The target was an acetyltransferase (GNAT) domain-containing protein from Flavobacteriaceae.

Target sequence: MNNYRLEIRKLKPEEYQLLRQTTGWDPIAEEVVGKALENDLFSVCVFDDEKLIGIGRVIGDGAIYLYIQDVIVHPDFHGRGVGKLIMDSIEEYLKKATNQNSFVGLMAAEGVKDFYKKYGYQERPAGRPGMFKLIKK

Starting minibinder sequence: ETEIFVVRVEDESEFDIARRIILRIAFKELEESGGNENLRPELEIRKRKDENNETYYEFILTVRA

Predicted complex (target, then binder):
Amino acid sequence: MNNYRLEIRKLKPEEYQLLRQTTGWDPIAEEVVGKALENDLFSVCVFDDEKLIGIGRVIGDGAIYLYIQDVIVHPDFHGRGVGKLIMDSIEEYLKKATNQNSFVGLMAAEGVKDFYKKYGYQERPAGRPGMFKLIKK
Amino acid sequence: ETEIFVVRVEDESEFDIARRIILRIAFKELEESGGNENLRPELEIRKRKDENNETYYEFILTVRA
Repeated sequence: MNNYRLEIRKLKPEEYQLLRQTTGWDPIAEEVVGKALENDLFSVCVFDDEKLIGIGRVIGDGAIYLYIQDVIVHPDFHGRGVGKLIMDSIEEYLKKATNQNSFVGLMAAEGVKDFYKKYGYQERPAGRPGMFKLIKK
Repeated sequence: ETEIFVVRVEDESEFDIARRIILRIAFKELEESGGNENLRPELEIRKRKDENNETYYEFILTVRA
């Protein structure tokens, strides 16, 4: 029996760090996280009882460019529809927030692209790739 | 068996999105059931106080099979 609670609000830094640490991604300093989360256009977290099991964020300028970031599901809850709850929430936000020809982007993790395709997201064409750089200081 | 979904928001300005999310969940539950006529989705909205005496709202979907 699943009793999931979604909370539509800014994420707390400790909530973000809790789920980020399950990913193996490089750590982010706490004060940088705090600054980032205050700038979210939309944030959702998912609880099973009192346990935080998923998060999702939308960032961007709120009009032309919006990006889905940090859709993270606690590993013990994979395959239980938590990611679907997160993305359904994000999609409802996007319906109201976007305009004609708005661009909504994301970076799909390995093996996850078919999940996002169900929501209408496409891989970029060959020859016009997404580009990234990790900043090391 | 009973499934419960809750969408919590902190003020009435978020009611539109909370309602859209909870209804989307309800619709998908019915779709996944193949249109089960015995499935009875119920929606309730509750106003509550947190430990700091600040108001929040819960949109509660109960799905009984």

All structures and effects on binding came from a structure prediction model and its scoring of the interface, not from measurement.

## Round 1: Positions 4 and 8

Ile4Gln/Arg8Phe gave a predicted loss against the starting design, which served as the reference. Both positions lay on the binder's first strand and kept their backbone hydrogen bonds to the target's strand. Phe8 rested against target Arg5, Glu7 and Arg9, but lacked the salt bridge that Arg8 had made with Glu7. That may have outweighed relief from the like charge of target Arg5 and a new hydrogen bond between Gln4 and target Asn3.

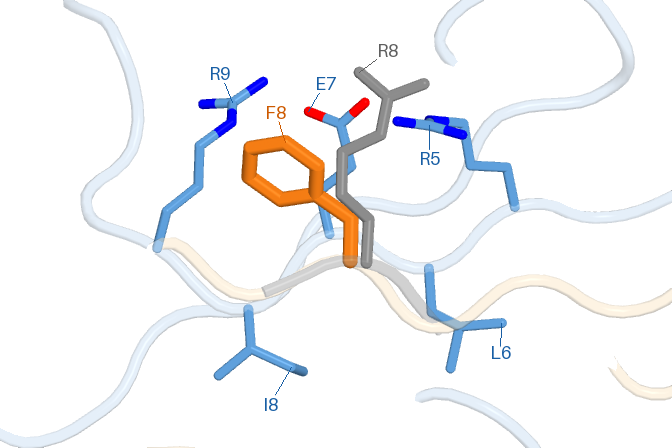
Arg8Phe is shown near target Arg5, Glu7 and Arg9, with the old side chain gray, the new one orange and target residues blue. The close-ups each come from a single predicted structure, whose polar contacts are dashed; the text counts only contacts that most of the models share.

## Round 2: Positions 1 and 32

Glu1Val/Glu32Ser left predicted affinity about unchanged and was not kept. Binder Glu1 had only grazed target Met1, while Glu32, on the first helix, had formed a salt bridge with target Lys84. Neither replacement held a steady contact, suggesting that these interactions contributed little.

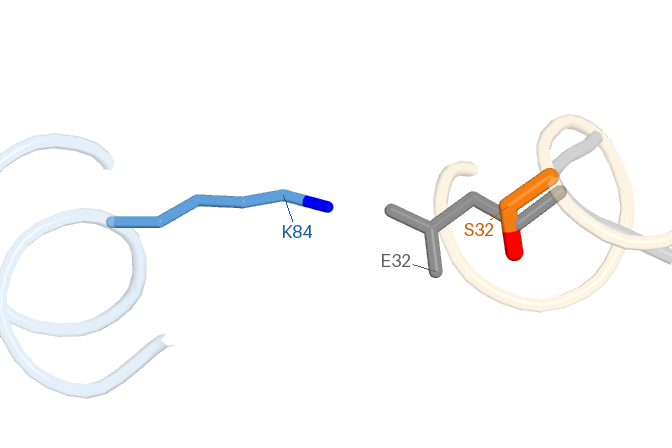
Glu32Ser is shown beside target Lys84.

## Round 3: Positions 17 and 20

Ile17Glu/Arg20Glu was expected to reduce affinity sharply. On the reference helix, Ile17 had lain against target Phe42 and Tyr93, and Arg20 had made a salt bridge with target Glu92. The variant could not be placed reliably, plausibly because one new carboxylate would face aromatic rings and the other a like charge.

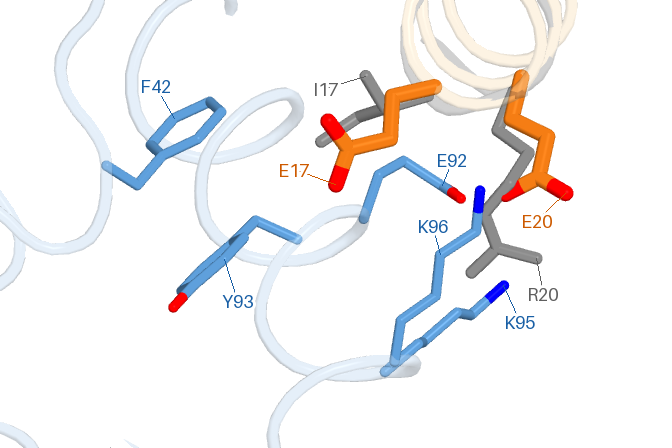
Ile17Glu/Arg20Glu is shown with target Phe42, Glu92 and Tyr93.

## Round 4: Positions 7 and 21

A large predicted loss followed Val7Gln/Ile21Ala, and the binding mode became uncertain. Binder Ile21 had nestled among target Ile8, Ser89 and Glu92, while Val7 had lightly brushed target Leu6 and Ile8. A shorter helix side chain and a polar strand side chain probably left this partly hydrophobic patch poorly covered.

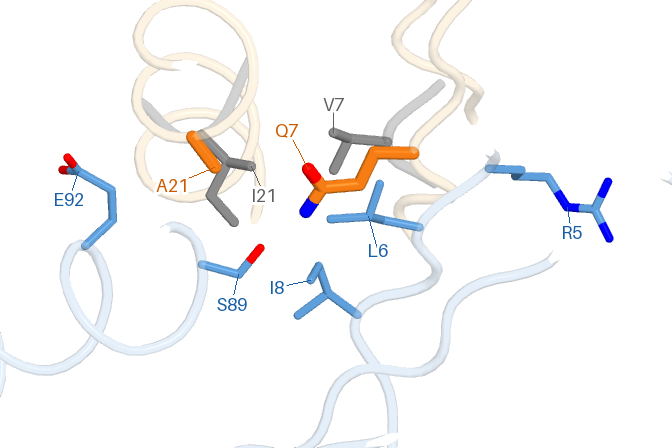
Val7Gln/Ile21Ala is overlaid on the reference pose near target Leu6, Ile8, Ser89 and Glu92.

## Round 5: Positions 5 and 20

Phe5Gln/Arg20Lys was far inferior by the score. Gln5 only skimmed target Leu85, where the phenyl ring had packed. Lys20 still touched target Glu92 but lost the arginine's salt bridge and its hydrogen bond to that residue's backbone, so positive charge alone did not preserve them. Backbone pairing between binder Ile4 and target Tyr4 also disappeared.

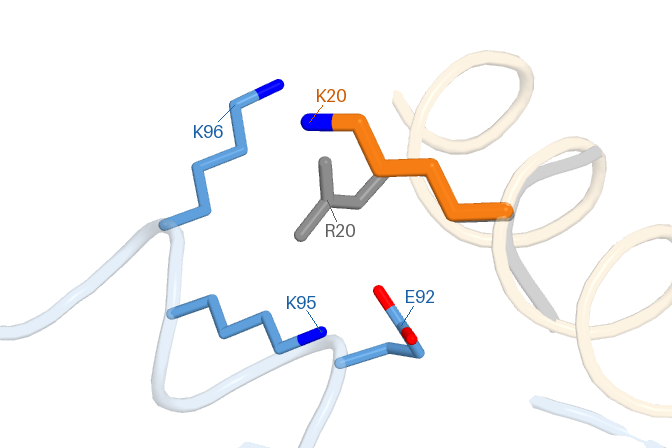
Arg20Lys is shown with target Glu92, Lys95 and Lys96.

## Round 6: Positions 6 and 8

Val6Leu/Arg8Trp produced a large predicted loss. The original residues had paired with the target's backbone at Tyr4, Leu6 and Ile8, their side chains meeting target Arg5 and Glu7. No dependable arrangement emerged for the variant, so crowding along the strand and removal of the salt bridge remained only possible causes.

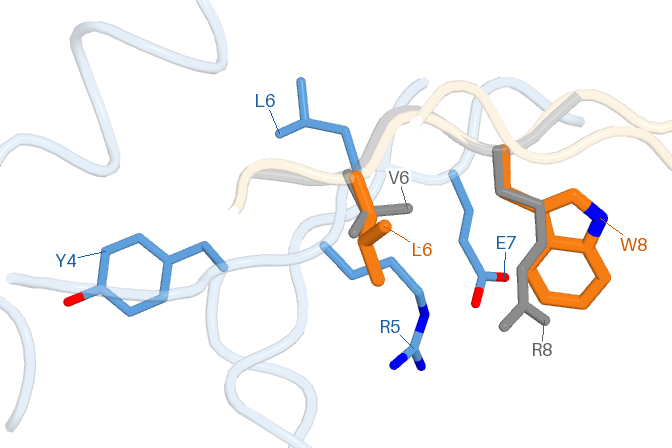
Val6Leu/Arg8Trp is shown along target Tyr4 to Glu7.

## Round 7: Positions 7 and 32

With Val7Met/Glu32Tyr, affinity was expected to fall steeply, and the model could not settle on a complex. The salt bridge from Glu32 to target Lys84 had appeared dispensable in round 2. Suspicion therefore fell on the longer Met7 near target Leu6 and Ile8, although the bulk of Tyr32 could not be excluded.

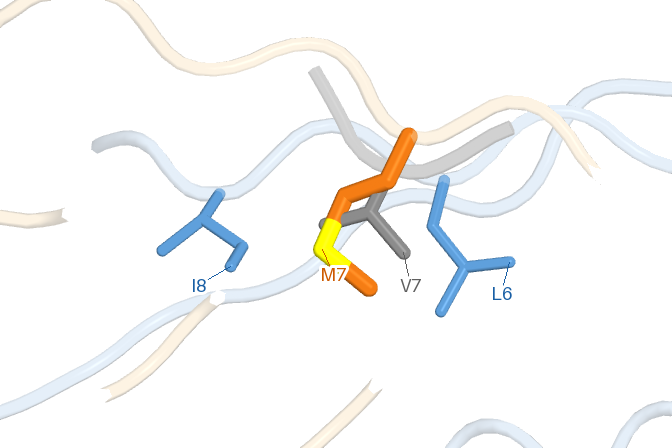
Val7Met is shown near target Leu6 and Ile8.

## Round 8: Positions 6, 8 and 21

By the score, Val6Tyr/Arg8Met/Ile21Arg was far inferior, and its placement was unreliable. The substitutions enlarged the residue beside target Arg5, removed the charge paired with target Glu7, and put a charge where isoleucine had covered target Ile8. Any of these could have disrupted the interface.

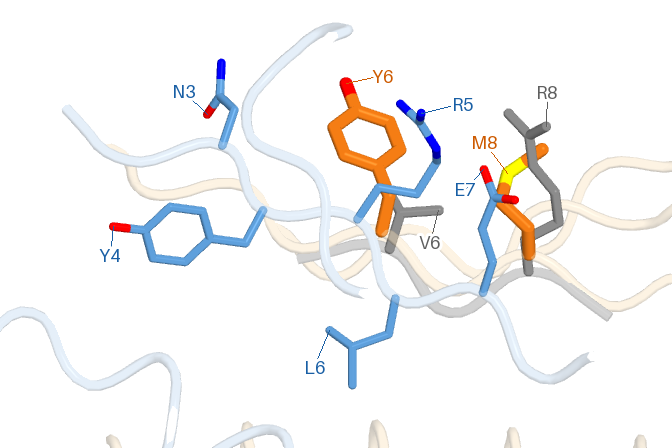
Val6Tyr/Arg8Met is overlaid on the reference pose along target Asn3 to Glu7.

## Round 9: Positions 4 and 6

Ile4Asp/Val6Ser was expected to reduce affinity. Backbone pairing survived, and Asp4 extended it to target Asn2, but Ser6 lost valine's contact with target Arg5. Both substitutions also removed β-branched side chains, which generally favor strands, and this may have contributed.

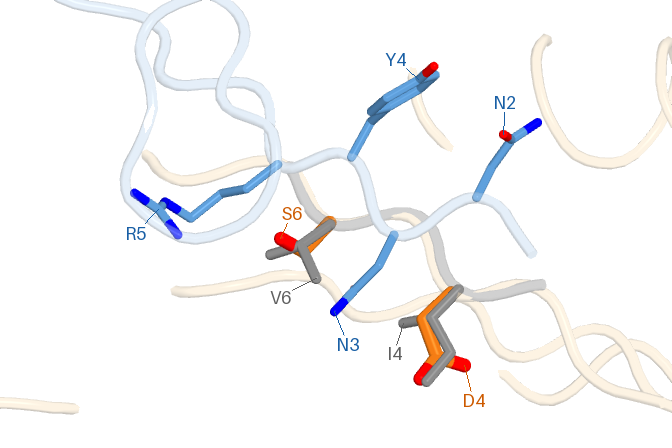
Ile4Asp/Val6Ser is shown along target Asn2 to Arg5.

## Round 10: Positions 1, 5 and 10

Glu1Tyr/Phe5Tyr/Glu10Asp was comparable to the reference by the score and was not carried forward. Tyr1 found no stable partner, and Tyr5 preserved the ring's contact with target Leu85. The shorter Asp10, in the loop after the strand, largely lost touch with target Arg9, while binder Glu3 gained a hydrogen bond to target Asn2. These small changes may have cancelled.

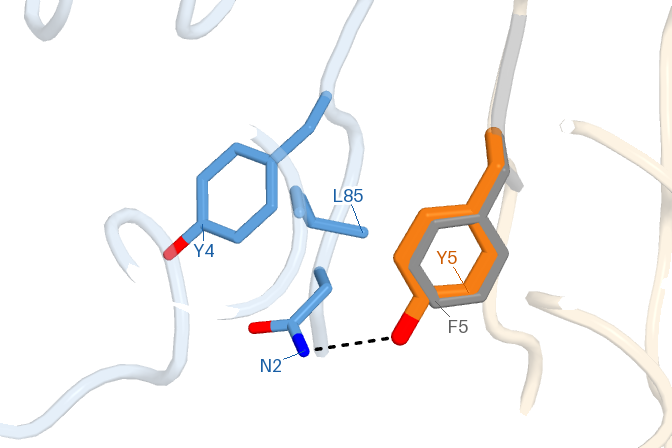
Phe5Tyr is shown with target Asn2, Tyr4 and Leu85.

## Round 11: Positions 1, 21 and 25

Glu1Met/Ile21Asn/Ile25Met brought a large predicted loss. Asn21 hydrogen-bonded to target Ser89 but gave up contact with target Ile8 and Glu92. Met25 reached target Leu6 instead of Leu85, and binder Met1 made no lasting contact. The new polar bond apparently could not replace the helix's original hydrophobic fit.

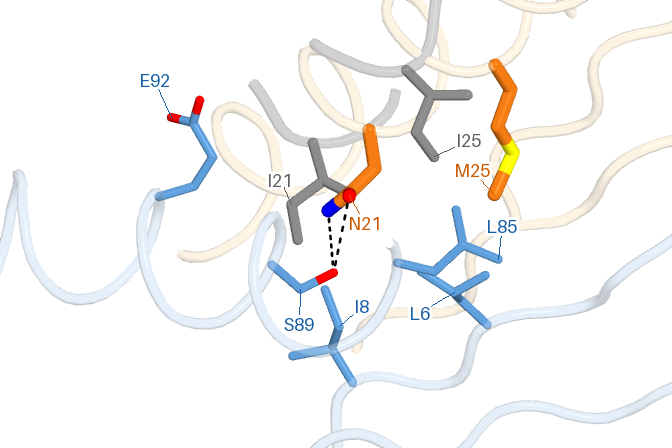
Ile21Asn/Ile25Met is shown with target Leu6, Ile8, Leu85 and Ser89.

## Round 12: Positions 4, 7 and 28

Ile4Thr/Val7Phe/Lys28Arg was expected to reduce affinity greatly. Phe7 pressed against target Leu6, and Arg28 kept the salt bridge to target Asp88 while adding a hydrogen bond to target Tyr119. However, backbone pairing broke between binder position 4 and target Tyr4, and between binder Arg8 and target Ile8. The large ring at position 7 may have wedged the strands apart.

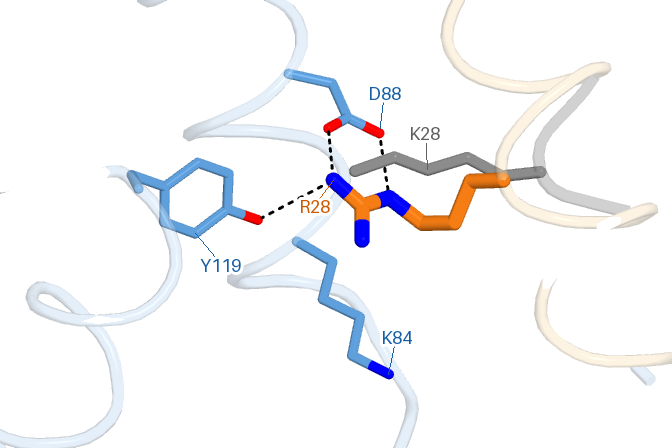
Lys28Arg is shown with target Lys84, Asp88 and Tyr119.

## Round 13: Positions 5 and 6

Phe5Tyr/Val6Thr gave a predicted gain and became the reference. Tyr5 stayed against target Leu85, and Thr6, β-branched like valine, retained the backbone pairing and the contact with target Arg5. Binder Glu3 gained a hydrogen bond to target Asn2, and binder Arg8 now leaned on target Arg5. Tyr5 had been part of a neutral result in round 10, hinting that threonine's hydroxyl suited its charged neighbor, but neither substitution was tested alone.

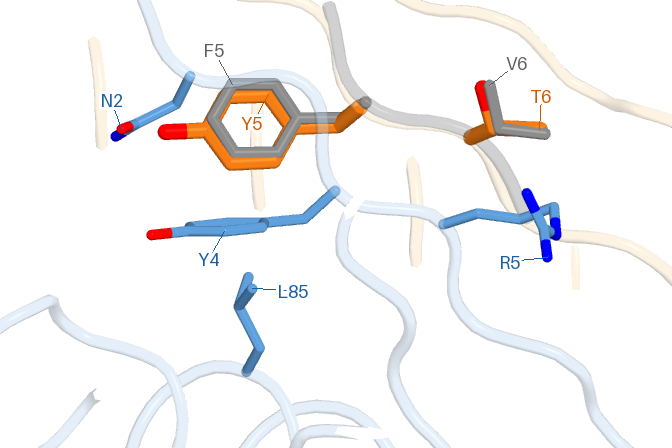
Phe5Tyr/Val6Thr is shown with target Asn2, Tyr4, Arg5 and Leu85.

## Round 14: Positions 7 and 8

Val7Asn/Arg8Lys was far inferior to the new reference by the score, and no trustworthy complex was obtained. Asparagine favors strands less than valine and probably suited target Leu6 and Ile8 poorly. Lysine kept the positive charge but may not have reproduced arginine's contacts with target Arg5 and Glu7.

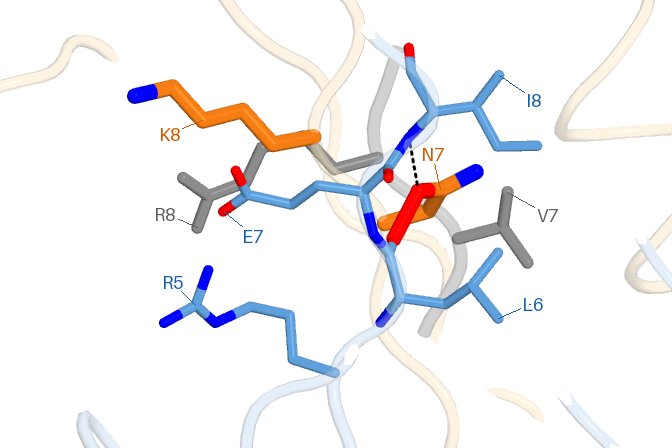
Val7Asn/Arg8Lys is shown along target Arg5 to Ile8.

## Round 15: Positions 3, 10 and 28

Glu3Asp/Glu10Tyr/Lys28Arg was expected to enhance affinity, and the variant became the reference. Tyr10 maintained contact with target Arg9 and added a hydrogen bond to target Glu7. Asp3 still bonded to the backbone of target Asn2, though it lost the bond to that side chain, and Arg28 preserved the salt bridge to target Asp88. The tyrosine's new bond was a plausible contributor, but the three effects could not be separated.

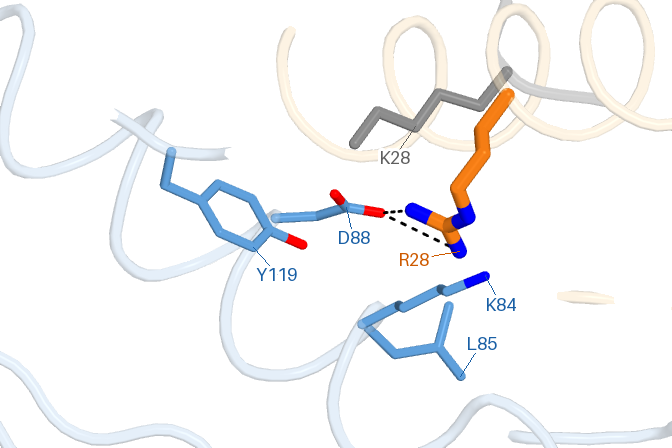
Lys28Arg is shown with target Lys84, Leu85, Asp88 and Tyr119.

## Round 16: Positions 17, 21 and 65

No clear predicted change came from Ile17Leu/Ile21Val/Ala65Ser, so the reference stood. Val21 no longer reached target Ile8, but Leu17 picked up that contact while remaining against target Phe42, Glu92 and Tyr93. One hydrophobic residue seemed to compensate for the other. Position 65 had no steady partner before or after. Binder Tyr10 lost its hydrogen bond to target Glu7, which argued against that bond being essential.

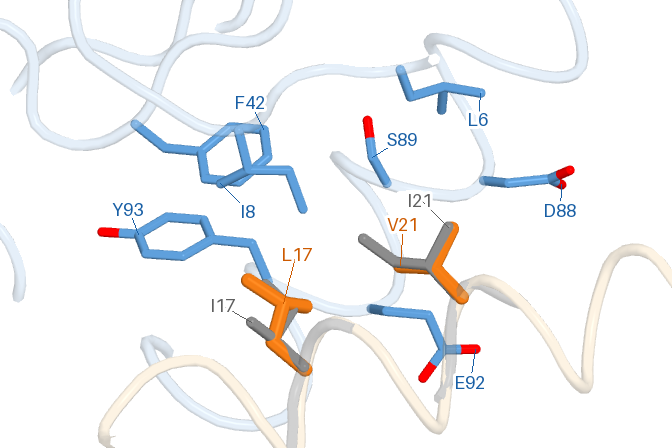
Ile17Leu/Ile21Val is shown with target Ile8, Phe42, Ser89, Glu92 and Tyr93.

## Round 17: Positions 6, 21 and 28

Thr6Ile/Ile21Ser/Arg28Lys led to a large predicted loss. Ile6 kept threonine's contacts, but Ser21 lost target Ile8 and made only glancing contact with target Ser89 and Glu92. Lys28 sat near the like charge of target Lys84 without bridging to Asp88, and binder Tyr5 left target Leu85. Since earlier references had tolerated Lys28, the small, polar Ser21 seemed the likelier cause.

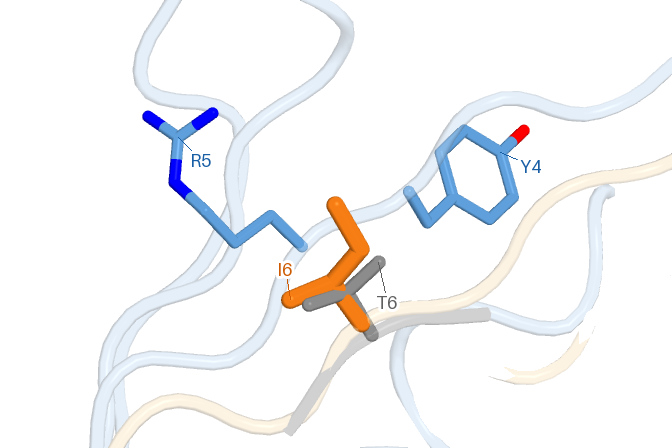
Thr6Ile is shown beside target Tyr4 and Arg5.

## Final design

The best design was that of round 15, far superior to the start by the score and with a confidently predicted interface. It carried Glu3Asp/Phe5Tyr/Val6Thr/Glu10Tyr/Lys28Arg.

Final sequence: ETDIYTVRVYDESEFDIARRIILRIAFRELEESGGNENLRPELEIRKRKDENNETYYEFILTVRA

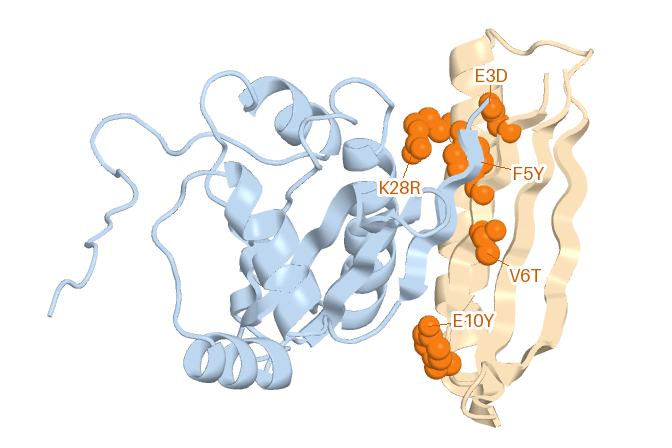
The final complex is shown with the target pale blue, the binder pale orange and side chains that differ from the start as orange spheres.

## What the predictions favored

The predictions favored a binder strand paired through the backbone of positions 4, 6 and 8 with target Asn2 to Ile8. The preferred side chains were isoleucine at 4, an aromatic ring at 5 against target Leu85, a small β-branched residue such as threonine at 6, valine at 7, and arginine at 8 for target Glu7. Binder Val9 and Tyr10 extended this surface over target Ile8 and Arg9.

On the helix, the model favored aliphatic residues at 17, 21 and 25, covering target Ile8, Phe42, Leu85 and Tyr93. Beside them, arginines at 20, 24 and 28 paired with target Glu92 and Asp88, although position 24 was never varied. Binder positions 1 and 65 and the salt bridge from Glu32 appeared to matter little.

Because substitutions were always combined, the cautions were inferences. The predictions disfavored polar or very small residues at 21, acidic residues at 17 and 20, bulky or polar residues at 7, replacement of Arg8 or Arg20, and changes that loosened the backbone pairing between the strands.